The target is the large ribosomal subunit protein uL10 from Acidobacteriota.

Target sequence: MPLMRSEKDRLIEHYQQSMAAAPHAFLVDYKGITVNQDVDLRARIREVGGSYEVVKNRLALRAIDGKALAQLKDQFVGPTAVAYADDPVALAKVLTGFAKEVPKLELKGGVVEGATIAAEQIKDIAMLPSREELIAKLLFLLQSPITRFVRGLAAIPQQLVVVLDQIAKQREAAGGQ

Starting binder sequence: MSEREREREREIAIARRFIRLTKRMIKEAKRKRERASIEFVRRVYRENIELLKEFNRIAKRELRELLRE

All structures and binding effects described here were computed rather than measured, and however believable, they remain predictions.

The first design swapped the binder's Arg17 to Thr and Glu54 to Asp. Predicted affinity was essentially unchanged. Arg17 had only grazed the target's Leu141, and Glu54, Thr17 and Asp54 made no lasting contact, so there was probably little to lose. The starting binder remained the parent sequence.

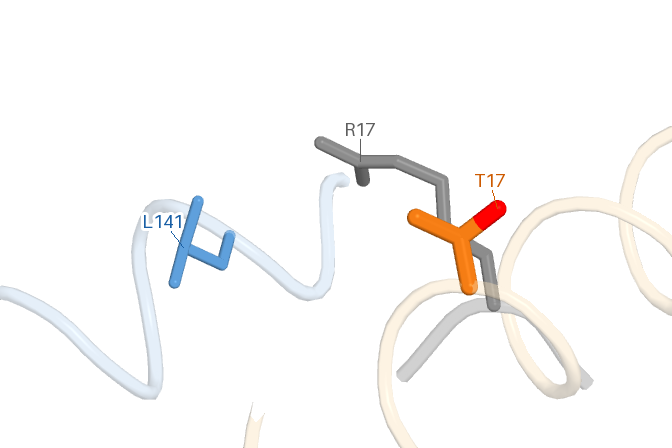
Arg17 to Thr near the target's Leu141, with the old side chain gray, the new one orange and target residues blue. The close-ups each come from a single predicted structure, whose polar contacts are dashed; a bond that most other predictions lack is treated as absent in the text.

Next came Phe40 to Leu, Asn48 to Ser and Leu51 to Phe, all in the binder's second helix. This design ranked worse. Leu40 lost the target's Val89 and Leu128, and Ser48 only brushed the target's Leu134, where Asn had rested. Phe51 extended to the target's Leu134 and Ile135, but the losses may have outweighed that gain.

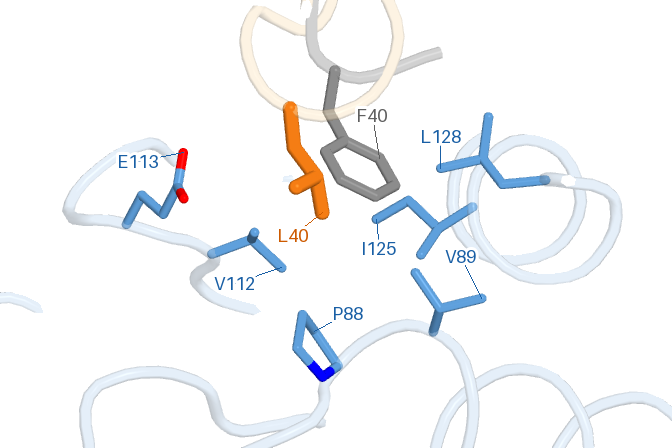
Phe40 to Leu among the target's Pro88, Val89, Val112, Glu113 and Leu128.

With Phe18 to Leu, Ser37 to Thr and Leu51 to Phe, predicted affinity rose. Leu18, in the first helix, kept the target's Leu138, Leu142 and Phe149. Thr37, in the connecting loop, turned a glancing contact with the target's Gln121 into a hydrogen bond. Where Leu51 had met only the target's Arg131, Phe51 also reached Leu134, Ile135, Leu153 and Ile156. A broad ring plausibly suited this hydrophobic patch, though no swap could be credited alone. This design became the parent sequence.

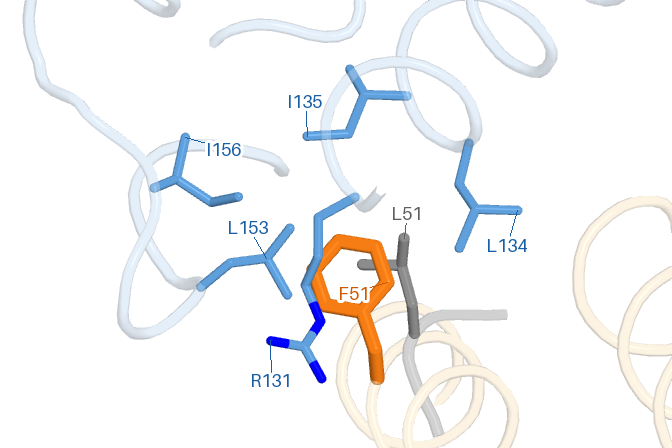
Leu51 to Phe beside the target's Arg131, Leu134, Ile135, Leu153 and Ile156.

Swapping Ile38 to Gly and Phe55 to Ile left computed binding about level. Gly38 gave up the target's Ile117, Gln121 and Ile125, while Ile55 kept the target's Leu138 but lost Ile146, Phe149, Val150 and Leu153. A salt bridge appeared between the binder's Glu28 and the target's Lys137, but the contacts did not really explain why so much loss was tolerated. The parent sequence stayed.

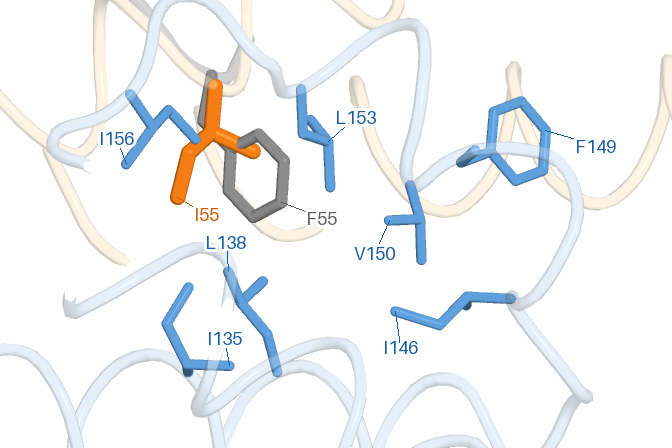
Phe55 to Ile near the target's Leu138, Ile146, Phe149, Val150 and Leu153.

For Leu18 to Lys with Ile38 to Leu, the predicted effect was negative. Leu38 retained the contacts of Ile38, whereas Lys18 held the target's Leu142 but lost Leu138 and Phe149. The binder's Glu11 also lost its salt bridge to the target's Arg148. The likelier culprit was the charge placed in a nonpolar site that had accommodated both Phe and Leu.

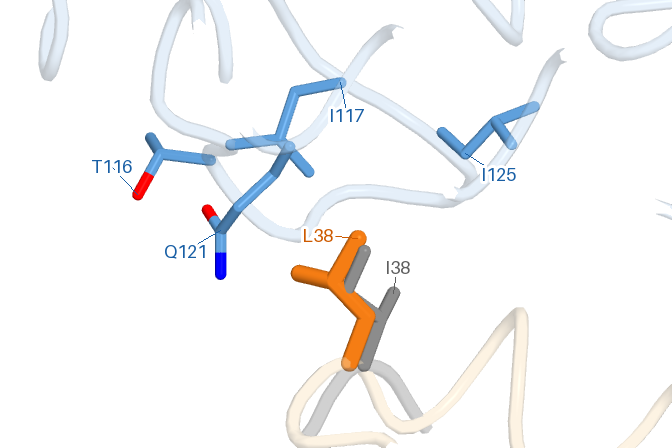
Ile38 to Leu beside the target's Ile117, Gln121 and Ile125.

A design carrying Ala15 to Leu and Glu62 to Met underperformed in silico. Both original residues had touched the target's Phe149, and Glu62 had paired with the target's Arg148. The binder shifted, leaving Leu15 without a steady partner and Met62 against the target's Val163. Crowding at position 15, the missing charge at 62, or both could have been responsible.

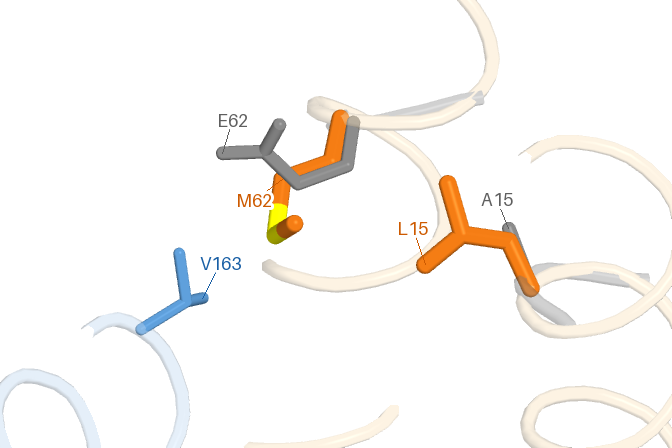
Glu62 to Met and Ala15 to Leu with the target's Val163, the old binder overlaid on the new pose.

When Tyr45 to Pro was combined with Glu54 to Leu, predicted affinity fell sharply. Tyr45 had lain against the target's Leu128 and Glu54 against its Leu153, but the new design could not be placed reliably. Proline cannot donate a backbone hydrogen bond and may have disrupted the second helix, although its effect was not separated from that of Leu54.

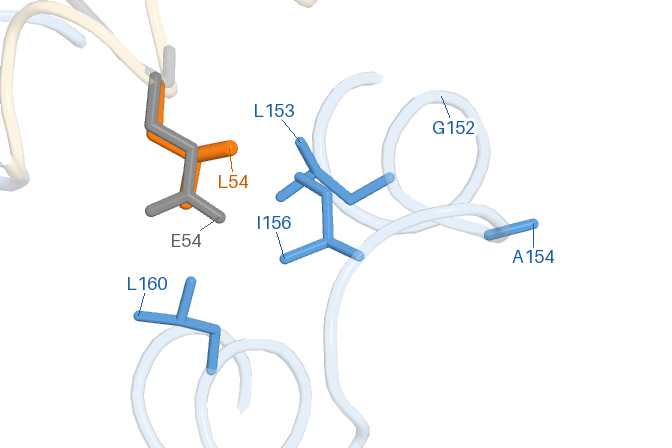
Glu54 to Leu near the target's Gly152, Leu153 and Ile156.

Arg17 to Tyr together with Glu62 to Asn ranked worse. In the parent sequence, Arg17 touched the target's Leu142 and hydrogen-bonded to its Ser144; Tyr17 met Leu141 instead. Neutral Asn62 stayed beside the target's Arg148 but could not form a salt bridge. The binder's Ile14, Ala15 and position 62 all lost the target's Phe149, suggesting that this end of the interface had loosened.

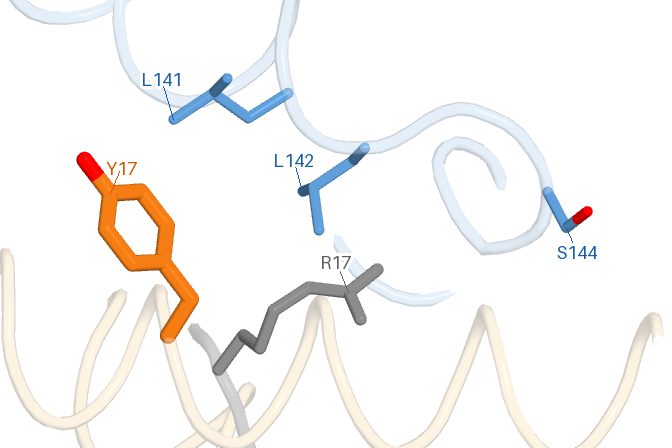
Arg17 to Tyr near the target's Leu141, Leu142 and Ser144.

Computed binding went down with Arg17 to Leu and Phe55 to Tyr. The binder moved, Leu17 found no stable contact, and Tyr55 kept only the target's Leu138. Ile55 had shed the same contacts without a clear penalty, so any harm from Tyr may have come from its polar hydroxyl meeting a hydrophobic surface.

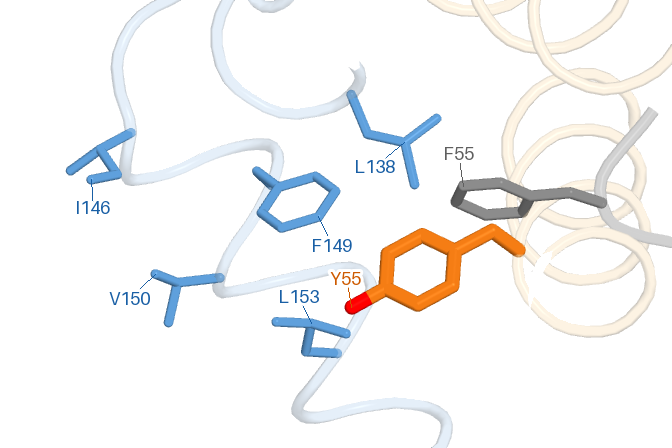
Phe55 to Tyr near the target's Leu138, Ile146, Phe149, Val150 and Leu153.

The combination of Arg17 to Gln, Phe40 to Leu and Phe55 to Ile ranked about even with the parent sequence. Gln17 kept the target's Leu142 but not the bond to Ser144, Leu40 lost the target's Val89 and Leu128, and Ile55 again held only Leu138. The pose also shifted. These contacts did not account for the steady ranking, and the swaps were dropped.

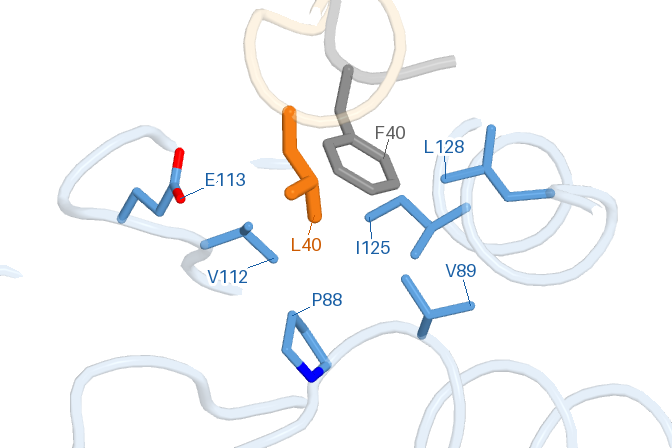
Phe40 to Leu beside the target's Pro88, Val89, Val112, Glu113 and Leu128.

Thr37 to Ala, Phe40 to His and Glu62 to Asn had a strongly negative predicted effect. Ala37 lost the hydrogen bond to the target's Gln121, and Asn62 lost the salt bridge to its Arg148. His40 gained a hydrogen bond to the target's Glu113 but released Val89 and Leu128. Leu40 had given up those same contacts, so the polarity of His, along with the other losses, seemed a better explanation.

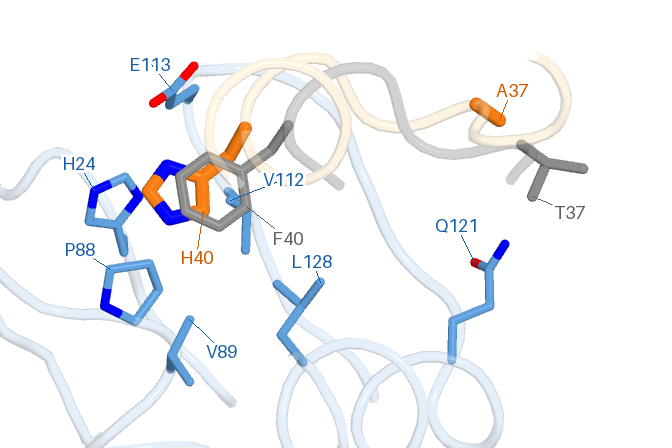
Phe40 to His and Thr37 to Ala near the target's Pro88, Val112, Glu113 and Gln121.

Pairing Phe40 to Leu with Val44 to Gly outperformed the parent sequence in silico. Leu40 kept the target's Pro88, Val112 and Glu113, trading Val89 and Leu128 for Ile125. Gly44 scarcely reached the target's Leu128, where Val had rested, while the binder's Tyr45 gained the target's Pro129. Earlier designs with Leu40 had not improved, so the smaller side chains together may have let the helix settle differently. This design became the parent sequence.

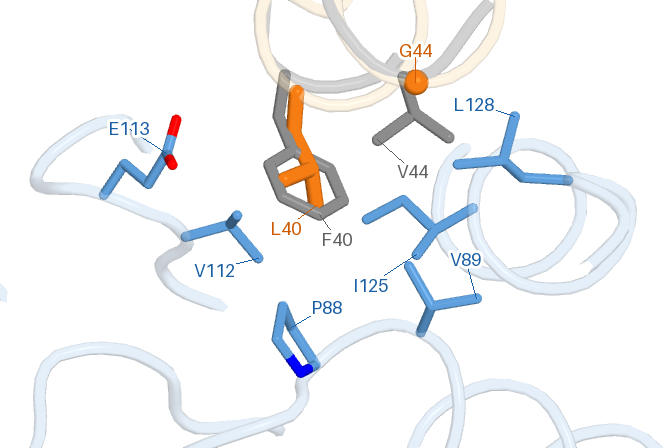
Phe40 to Leu and Val44 to Gly near the target's Pro88, Val112, Glu113, Ile125 and Leu128.

After Asn48 to Gln, Phe51 to Ser and Leu52 to Ile, computed binding went down steeply. Gln48 stayed near the target's Pro129 and Leu134 but lost the hydrogen bond to the Pro129 backbone. Position 52 had hardly any contact either way. Ser51 hydrogen-bonded to the target's Arg131 but left Leu134, Ile135, Leu153 and Ile156, and abandoning that hydrophobic patch was probably the main cost.

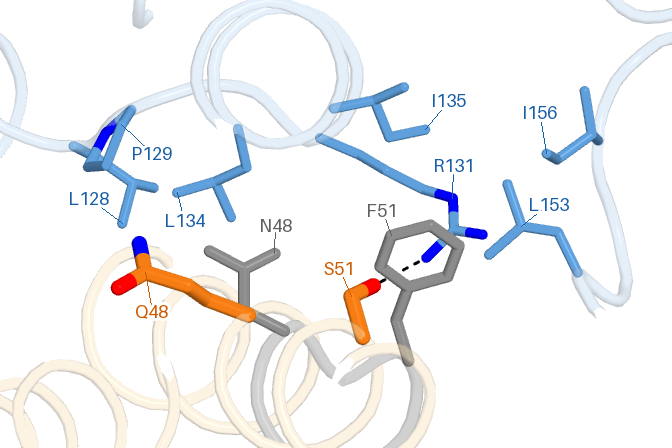
Phe51 to Ser and Asn48 to Gln near the target's Pro129, Arg131, Leu134, Ile135 and Leu153.

Predicted affinity fell with Gly44 to Arg and Glu62 to Arg. Arg44 restored contact with the target's Leu128, while Arg62 left the target's Arg148 and Phe149 to hydrogen-bond with the backbone of Gly152. The binder's Glu11 lost its salt bridge too, and its Arg10 came close to the target's Arg148. Surrounding that arginine with positive charge was likely unfavorable.

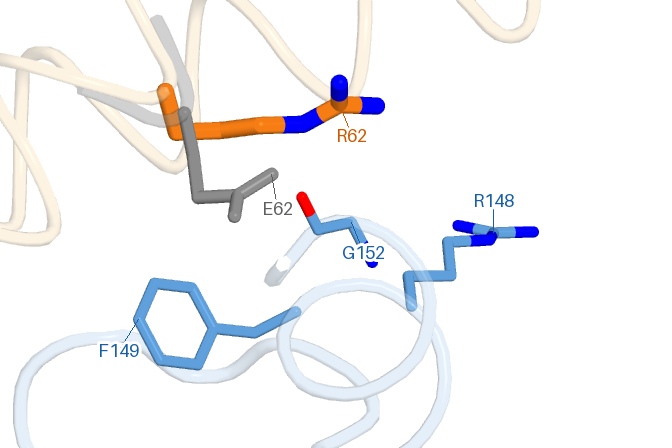
Glu62 to Arg near the target's Arg148, Phe149 and Gly152.

Arg17 to Leu with Ile58 to Ala made little difference to computed binding. Leu17 still touched the target's Leu142 but lost the hydrogen bonds to the Leu141 and Leu142 backbone. Ala58 only skimmed the target's Phe149 and Leu153 and lost Gly152. The modelled interface apparently depended little on either side chain, and the parent sequence was kept.

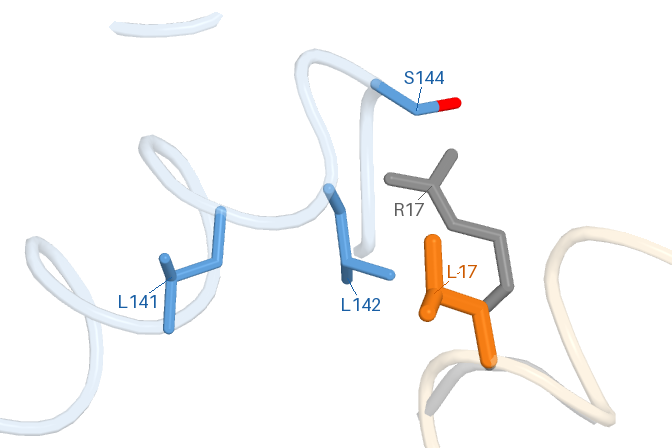
Arg17 to Leu near the target's Leu141, Leu142 and Ser144.

For Glu34 to Arg and Asn48 to Ser, the predicted effect was neutral. Neither residue at position 34 engaged the target steadily. Ser48 lost the hydrogen bond to the target's Pro129 and most of its contact with Leu134. New contacts, from the binder's Val41 to the target's Asp124 and Leu128 and from its Leu52 to Leu134, may have compensated. Neither swap was retained.

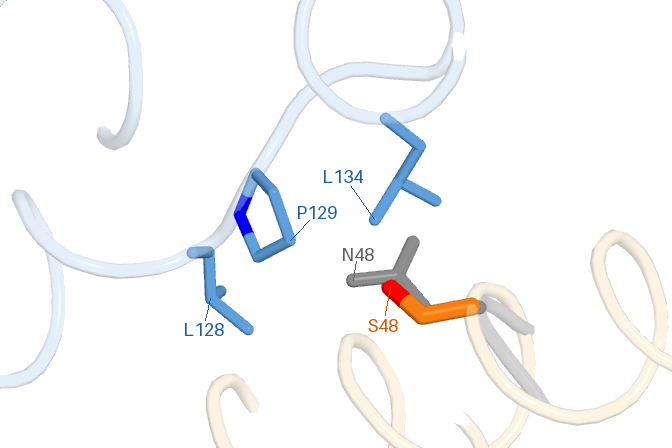
Asn48 to Ser near the target's Leu128, Pro129 and Leu134.

The best design overall carried Phe18 to Leu, Ser37 to Thr, Phe40 to Leu, Val44 to Gly and Leu51 to Phe. It ranked far better than the starting binder, with a confidently predicted interface.

Final binder sequence: MSEREREREREIAIARRLIRLTKRMIKEAKRKRERATIELVRRGYRENIEFLKEFNRIAKRELRELLRE

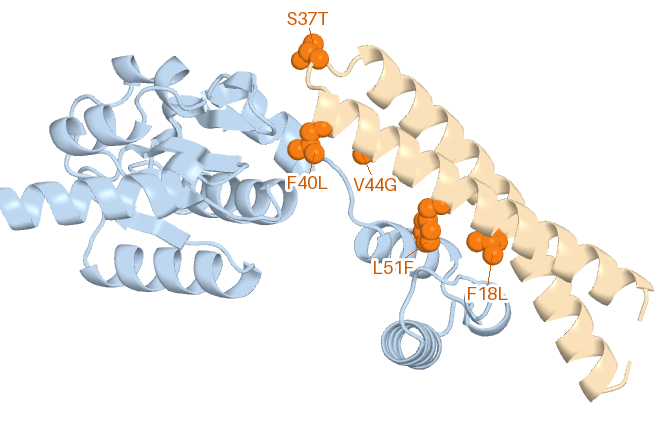
The final complex, with the target pale blue, the binder pale orange and side chains that differ from the start as orange spheres.

The predictions favored a largely hydrophobic interface with polar contacts at its edges, though swaps always came in groups and individual roles were inferred. They favored Phe at binder position 51, across the target's Leu134, Ile135, Leu153 and Ile156, and nonpolar residues at 18 and 55, near its Leu138 and Phe149. Leu40 with Gly44 suited the surface around the target's Val112, Ile125 and Leu128, while Thr37 supplied a hydrogen bond to its Gln121. The target's Arg148 appeared to want acidic partners, the binder's Glu11 and Glu62; every design that replaced Glu62 ranked worse.

Binder positions 17, 34, 38, 48 and 58 each accepted a swap with little predicted change. The predictions argued against polar or charged groups at 18, 40, 51 and 55, extra bulk at 15, positive charge near the target's Arg148, and proline within the binder's second helix.